# Designing a nanobody against ribonuclease VapC

How can a binder cover a surface where nonpolar side chains lie beside charged ones? Burying carbon is generally favorable, but burying a charge means replacing the water around it. This site on the ribonuclease VapC from Halobacteriales presents both kinds of chemistry across its strands, loops and helices.

Target sequence: MLFLDTSAILAYKRDESDAVSYLDDNEPWFTSTICIYEFVNGAMWRDDISAHVARQSIGGVRSIDLSETVAMEAARIQNELRHGGDEMSVRDLLIAATARSTGAELVVADEDFETEYLTDLMTVTNLRN

Starting nanobody: QVQLQESGGGLVQPGGSLRLSCAASGSISSIKFEGWYRQVPGKERELVATIYDDGDTNFADSARGRFTISRGNAKNTVYLQMNNLKPEDTAVYYCWSLAQNDPPRLTWGQGTQVTVSS

Backbone model:
């Protein structure tokens, strides 16, 4: 059971062999509503399609909302990281914190996704490593 | 929060049937997704079936056509009907749910043993 970053969803849709193999072996698939926005907005702009059509193209991926408890936890983590000089992007941290709350494995396909600060807190896989 | 309890496991002969039940309690109105995993000793857990909040279902290839997943009328119980059981279906079966609480939470049951033996 996997929690997919937008980069992993895109890698799967591009038929990248590592992403297809890993995702097909580990159903069901979840994502953040943040990732739904990113995918849908990107597809609407690139492909000149409606939001509804874009969303249905990844209907196999089910979304989890950002909660207030998760947002507060993310804020505490960021505060600690800032004191260490290790601040994450707000987007990455909110997605990771949502995935962590579910207990599902976070899957990313992005070299720039900072995963090293997360390995003590959750299961995370970066397909670009 | 949500708590899950499985029942209906046991010993059955090949070709037999079992019906597993997963009773949910607590914040059950927040449950979005439910399903079953199984674990064969010495192997990783594998998906058996999923039921989504819109009623869609998904099955592992090994279960498709033999197993069905459904919700009870009160929506506090999920059933796995297993027909034409084979020795390779021997495993511990776990129900799971993902609730859209604050925070969102994945919950597992304690597991129920299914043994298919000639």
């Amino acid at each position: 059971m996997l929690f997919l970053d937008t980069s992993a969803i895109l890698a799967y849709k591009r038929d990248e062999s590592d992403a297809v193999s890993y995702l097909d072996d580990n159903e069901p698939w979840f994502t953040s509503t943040i990732c739904i926005y990113e995918f849908v907005n990107g597809a609407m702009w690139r492909d000149d399609i409606s939001a509804h059509v874009a969303r249905q193209s990844i209907g196999g991926v089910r979304s989890i909302d950002l909660s207030e408890t998760v947002a507060m936890e993310a804020a505490r983590i960021q505060n600690e990281l800032r004191h260490g000089g290790d601040e994450m992007s707000v987007r990455d941290l909110l997605i990771a914190a949502t995935a962590r709350s579910t207990g599902a494995e976070l899957v990313v396909a992005d070299e720039d996704f900072e995963t090293e600060y997360l390995t003590d807190l959750m299961t995370v896989t970066n397909l670009r490593n | 929060q949500v708590q899950l309890q499985e029942s209906g496991g046991g010993l059955v002969q090949p070709g037999g049937s079992l019906r597993l039940s997963c009773a949910a309690s607590g914040s059950i109105s927040s449950i979005k997704f439910e399903g079953w995993y199984r674990q064969v000793p010495g192997k990783e857990r594998e998906l058996v079936a999923t039921i989504y909040d819109d009623g869609d279902t998904n099955f592992a290839d090994s279960a498709r056509g033999r197993f069905t997943i459904s919700r009870g009328n009160a929506k506090n119980t999920v059933y796995l009907q297993m027909n034409n059981l084979k020795p390779e279906d021997t495993a511990v079966y776990y129900c799971w749910s993902l609730a859209q609480n604050d925070p969102p939470r994945l919950t597992w049951g304690q597991g129920t043993q299914v043994t298919v033996s000639s």

Residues are numbered sequentially along each chain, without an antibody numbering scheme. All structures and binding changes here are computed predictions, not experimental observations.

Initially, the binder's CDR1 and CDR3 loops meet target Phe30, and CDR2 reaches Glu27 and Arg62. CDR3 also runs past Ile64, Thr69 and Thr102, while framework residues touch Met1 and Pro28. Each variant is compared with the baseline, the best design so far.

## Asn58Leu

Asn58Leu brings a large predicted gain and becomes the baseline. This CDR2 residue trades a hydrogen bond to target Glu27 for packing against Glu27 and Pro28. Binder Thr50 also reaches Pro28, and binder Pro104 meets target Ser101. Covering the proline ring and glutamate's carbon stem appears more valuable than the hydrogen bond.

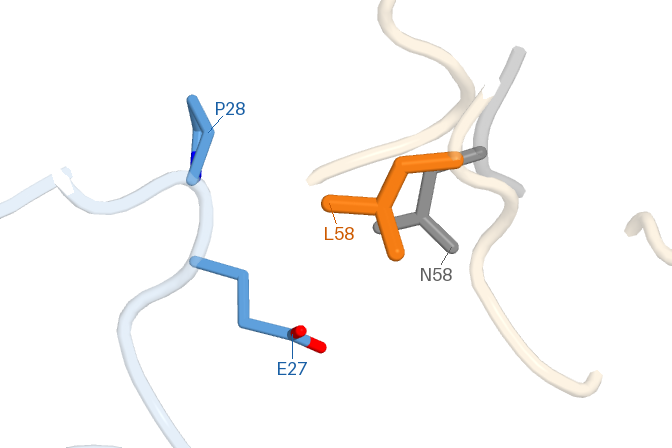
Asn58Leu beside Glu27 and Pro28, with the old side chain gray, the new one orange and target residues blue. The close-ups each come from a single predicted structure, whose polar contacts are dashed; a bond that most other predictions lack is treated as absent in the text.

## Leu98Asp

Leu98Asp is predicted to be very harmful. The CDR3 leucine lies against target Phe30, Ile64 and Thr102, whereas the variant cannot be placed reliably. A carboxylate probably pays heavily for losing water in these largely nonpolar surroundings. Leucine stays.

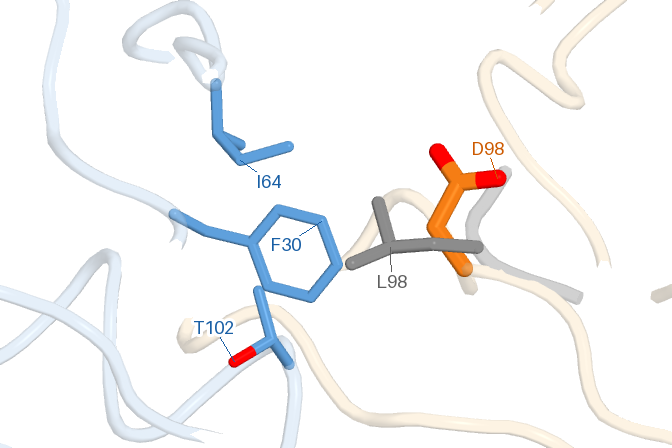
Leu98Asp laid onto the baseline pose, with target Phe30, Ile64 and Thr102.

## Phe33Ile + Leu106Pro

With Phe33Ile + Leu106Pro, the modelled interaction gets weaker. In CDR1, residue 33 keeps target Phe30 but exchanges Arg62 and Ile64 for Pro28. In CDR3, proline still touches target Thr102 but loses Met1 and, lacking an amide hydrogen, the backbone hydrogen bond to Thr102. Framework Tyr37 also loses its hydrogen bonds to the target backbone. Either substitution could be responsible, and neither is kept.

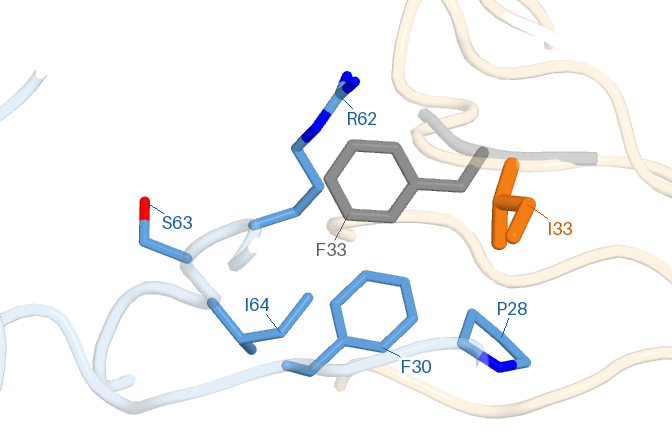
Phe33Ile with target Pro28, Phe30, Arg62, Ser63 and Ile64.

## Leu58Arg

Leu58Arg is computed to be unfavorable. Arginine forms a salt bridge with target Glu27, but neither it nor binder Thr50 now covers Pro28. As with asparagine, a polar partner for Glu27 seems worth less than leucine's packing, so the baseline stands.

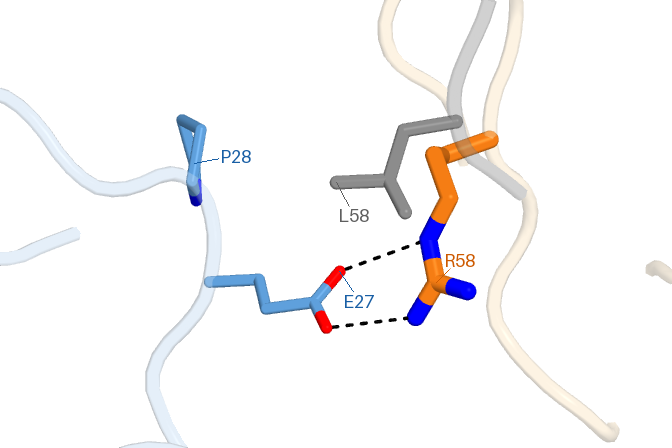
Leu58Arg beside target Glu27 and Pro28.

## Leu58Arg + Asn101Lys

Leu58Arg + Asn101Lys gives a large predicted loss and is discarded. Arg58 again pairs with target Glu27, while CDR3 residue 101 only grazes target Ser67, before and after. Binder Lys32 and Pro104 lose their contacts with target Ser63 and Ser101, respectively. Lysine apparently adds to arginine's penalty, though its own contact does not explain why.

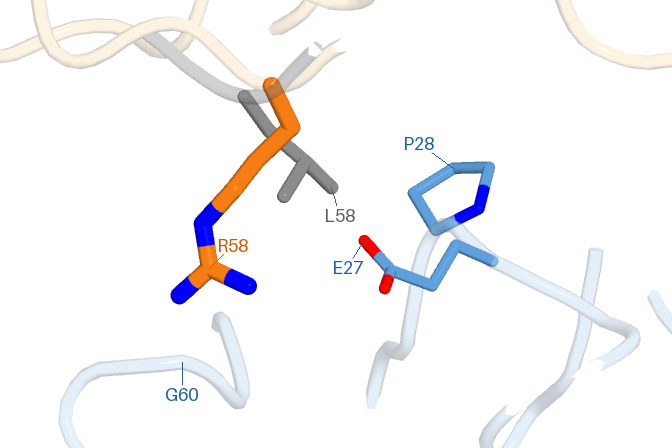
Leu58Arg with target Glu27, Pro28 and Gly60.

## Pro103Ile

The modelled interface deteriorates with Pro103Ile, so proline remains. Both CDR3 side chains touch target Thr69, but neighboring binder Asp102 loses its side-chain hydrogen bonds to Ser67 and Thr69, while new backbone bonds form nearby. A bulky, branched residue may fit this part of the loop poorly.

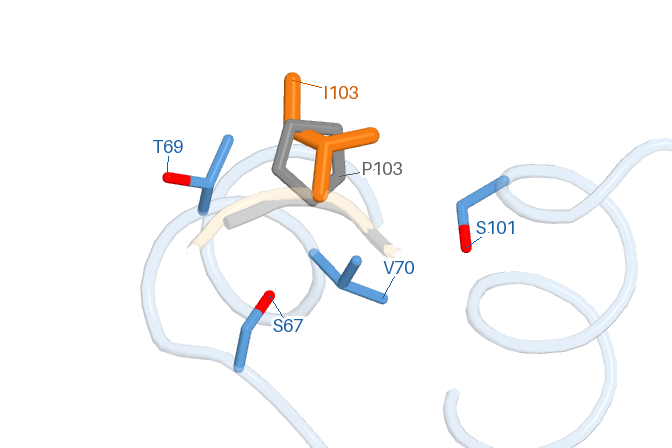
Pro103Ile with target Ser67, Thr69, Val70 and Ser101.

## Leu98Ile

Leu98Ile is predicted to be harmless, but offers no advantage and is not adopted. Isoleucine keeps target Phe30 while losing Ile64 and Thr102. Taken with the aspartate result, this suggests that nonpolar character matters more here than exact shape.

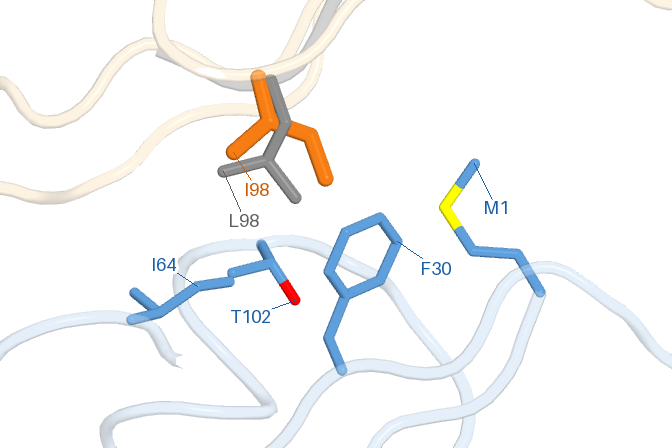
Leu98Ile with target Met1, Phe30, Ile64 and Thr102.

## Phe33His + Tyr52Phe

Phe33His + Tyr52Phe leaves the modelled interaction about level, and the baseline is unchanged. His33 retains target Phe30 and Arg62 but loses Ile64. In CDR2, Phe52 keeps tyrosine's contact with Arg62 and adds Pro28. A neutral pair can mean either negligible effects or opposing ones.

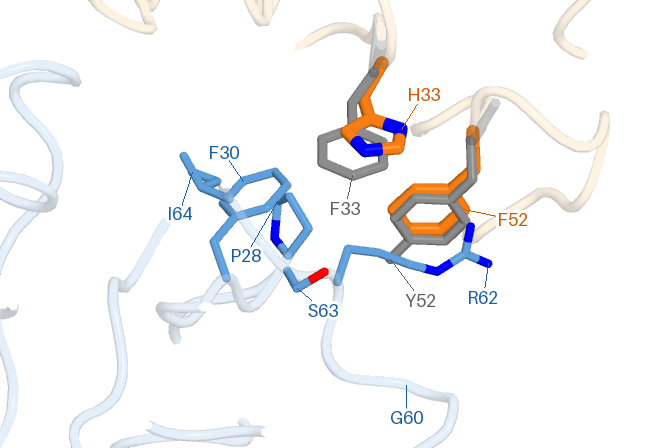
Phe33His + Tyr52Phe with target Pro28, Phe30, Gly60, Arg62, Ser63 and Ile64.

## Phe33His

Phe33His alone is predicted to be helpful and joins the baseline. Histidine again keeps target Phe30 and Arg62 while releasing Ile64, and binder Tyr52 now reaches Pro28. A smaller, more polar ring may suit this boundary between aromatic and charged residues, although the contacts do not clearly explain the gain. By comparison, Tyr52Phe appears to cancel this benefit in the preceding variant.

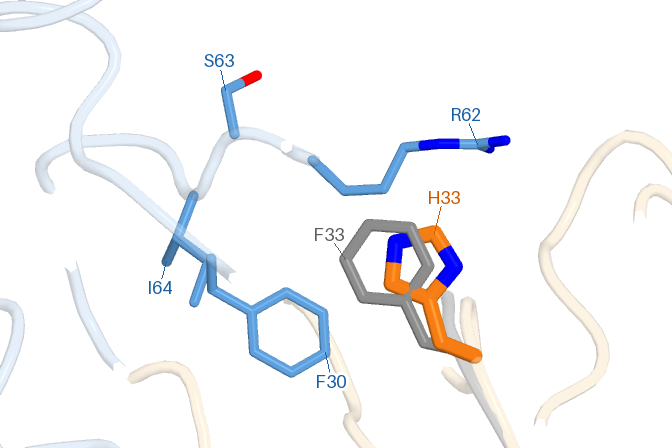
Phe33His with target Phe30, Arg62, Ser63 and Ile64.

## Leu58Asn + Pro103Ala

Leu58Asn + Pro103Ala is computed to be strongly unfavorable, and both are dropped. Without a dependable pose, the fate of leucine's contacts with target Glu27 and Pro28, and proline's with Thr69, is unknown. Reversing the earlier gain at position 58 is a plausible cause, but alanine's effect is not isolated.

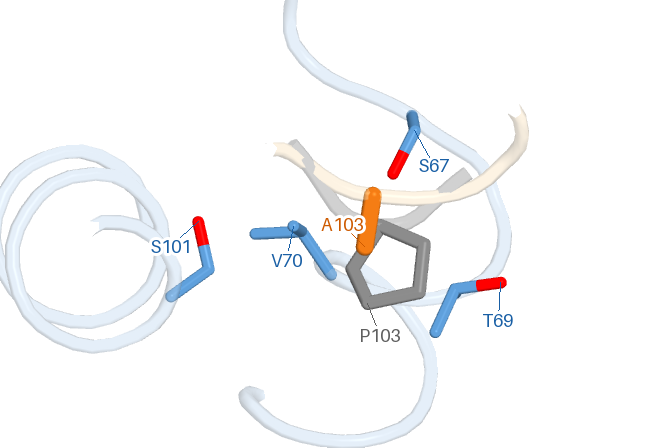
Pro103Ala with target Ser67, Thr69, Val70 and Ser101.

## Pro104Thr

Pro104Thr produces a large predicted loss, with no trustworthy placement. The CDR3 proline nestles against target Ile64, Ser101 and Thr102, and its backbone hydrogen-bonds to Ser101 and Thr102. Its ring probably supplies both packing and a restrained loop shape that threonine cannot match. Proline is retained.

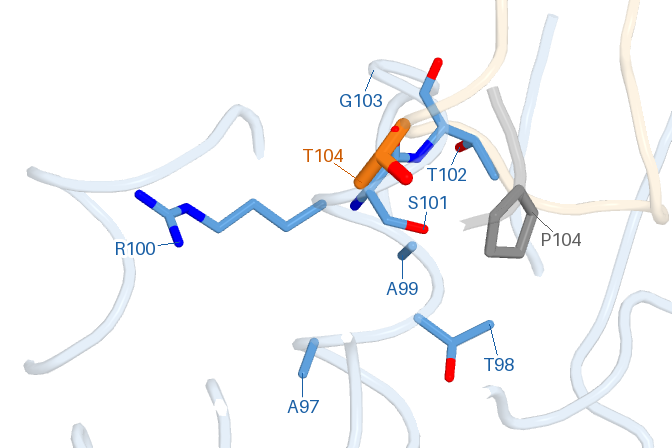
Pro104Thr laid onto the baseline pose, with target Ala97 through Gly103.

## Trp96Leu + Leu106Asn

Under Trp96Leu + Leu106Asn, the modelled interaction gets much weaker and the pose becomes uncertain. In the baseline, CDR3 Trp96 spans target Met1, Pro28 and Phe30, while Leu106 touches Met1 and shares a backbone hydrogen bond with Thr102. Shrinking one and making the other polar probably uncovers this patch, though their effects cannot be separated. Neither is kept.

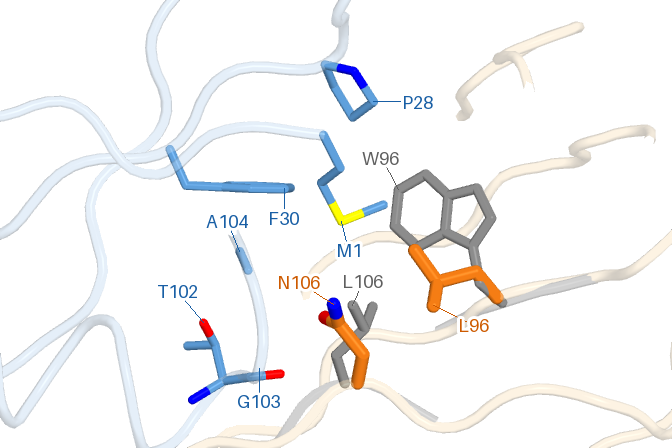
Trp96Leu + Leu106Asn laid onto the baseline pose, with target Met1, Pro28, Phe30, Thr102, Gly103 and Ala104.

## Tyr52Phe + Trp96Leu

Tyr52Phe + Trp96Leu is predicted to be very harmful and is set aside. Tyr52 normally contacts target Pro28 and Arg62, and Trp96 covers the adjoining nonpolar patch, but this variant has no reliable pose. Trp96Leu is common to both of the latest losses, suggesting that the broad indole ring matters, although Tyr52Phe may contribute.

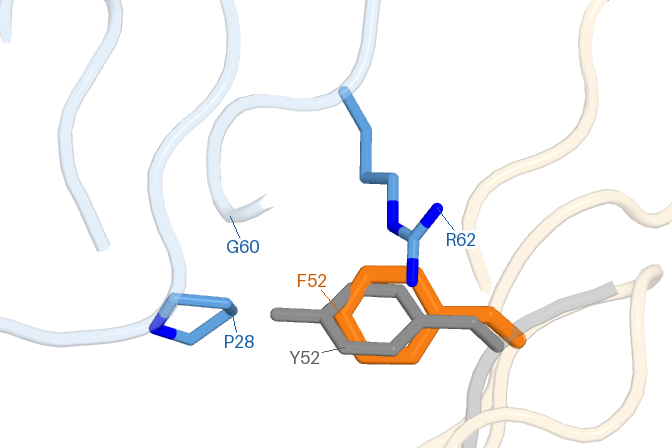
Tyr52Phe with target Pro28, Gly60 and Arg62.

## Pro103Ala + Leu106Ile

With Pro103Ala + Leu106Ile, the modelled interface improves, and both enter the baseline. Ala103 still touches target Thr69. Ile106 preserves the Met1 contact and the backbone bond to Thr102, and adds packing against Thr102. Binder Asp102 gains backbone hydrogen bonds to Ser67 and Thr69, while binder Leu98 releases Ile64 and Thr102. CDR3 may settle into a better fit, but neither substitution can be credited alone.

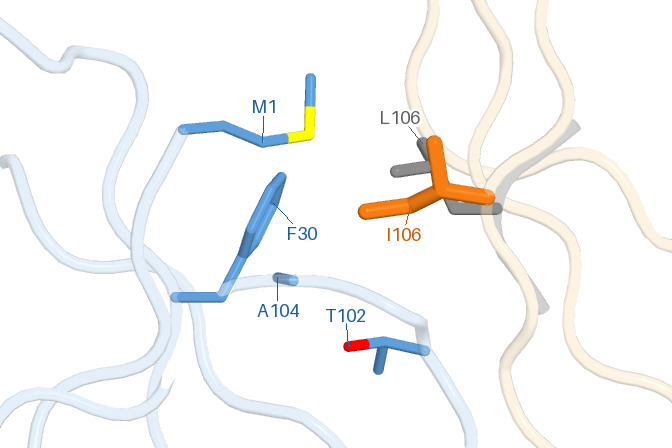
Leu106Ile with target Met1, Phe30, Thr102 and Ala104.

## Tyr52Asp

Tyr52Asp is computed to be highly unfavorable, so tyrosine stays. Aspartate replaces ring packing against target Arg62 with a salt bridge, but binder Asp53, Asp54 and Asp56 all lose theirs to that arginine. Another negative charge probably disrupts an already acidic loop, outweighing new contacts such as binder Thr50's hydrogen bond to Arg62.

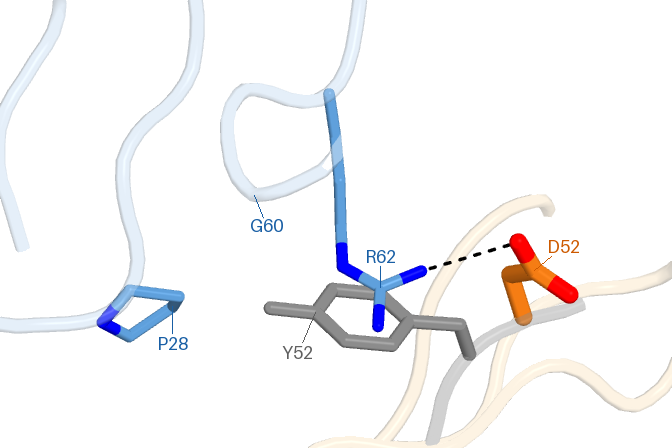
Tyr52Asp with target Pro28, Gly60 and Arg62.

## Asp56Gln

Asp56Gln makes little predicted difference and is not carried forward. In CDR2, a salt bridge to target Arg62 becomes a hydrogen bond. With binder Asp53 and Asp54 nearby, a neutral polar partner seems sufficient here.

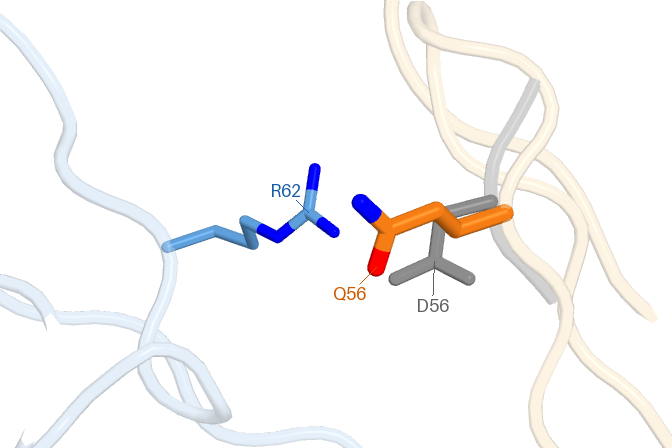
Asp56Gln beside target Arg62.

## Tyr52Lys + Leu58Ile

The modelled interface deteriorates sharply with Tyr52Lys + Leu58Ile, which yields no credible pose and is not kept. Lysine would put a positive charge where tyrosine meets target Arg62, and isoleucine would reshape the packing against Glu27 and Pro28. Charge repulsion is a reasonable explanation, but isoleucine's share is unknown.

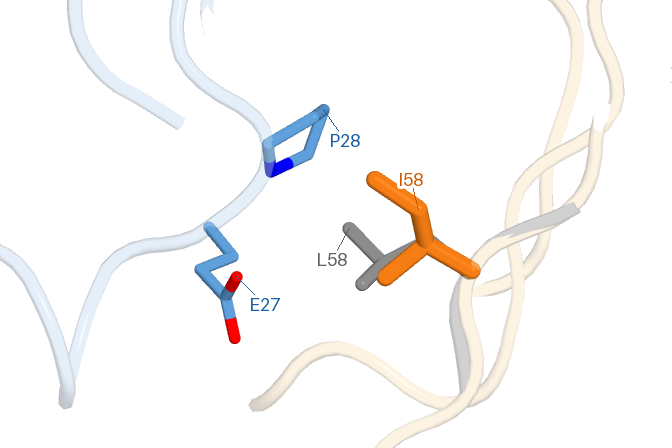
Leu58Ile laid onto the baseline pose, with target Glu27 and Pro28.

## What this target wants from a binder

The best design carries Phe33His + Asn58Leu + Pro103Ala + Leu106Ile. It has a confidently modelled interface and a large predicted gain over the start.

Final nanobody: QVQLQESGGGLVQPGGSLRLSCAASGSISSIKHEGWYRQVPGKERELVATIYDDGDTLFADSARGRFTISRGNAKNTVYLQMNNLKPEDTAVYYCWSLAQNDAPRITWGQGTQVTVSS

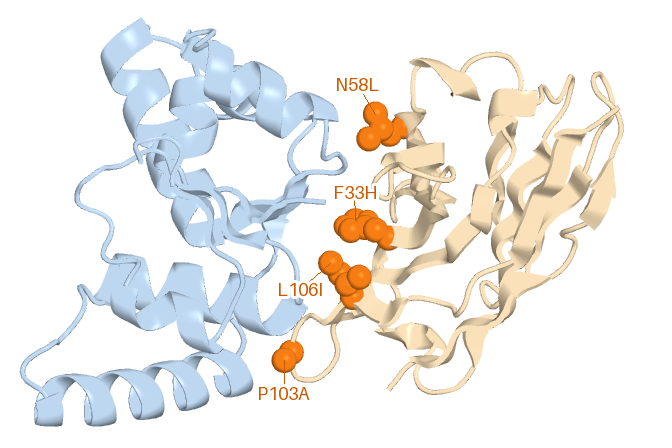
The final complex, with the target pale blue, the binder pale orange and side chains that differ from the start as orange spheres.

The predictions favor nonpolar coverage of target Met1, Pro28 and Phe30. On the binder, that means leucine at 58, leucine or isoleucine at 98, and probably tryptophan at 96. Histidine is preferred to phenylalanine at 33. Framework Tyr37, Leu47 and Trp108 also contact the target, but their importance is untested.

Around target Arg62, the predictions favor binder Tyr52 flanked by aspartates, with glutamine tolerated at 56. Along target Thr69, Ser101 and Thr102, they favor binder Pro104, the combination of Ala103 and Ile106, and a CDR3 backbone free to form hydrogen bonds.

They disfavor aspartate at binder positions 52 and 98, asparagine or arginine at 58, isoleucine at 103, threonine at 104 and probably lysine at 101. In these models, a new salt bridge does not repay the loss of good packing or of existing charge pairs.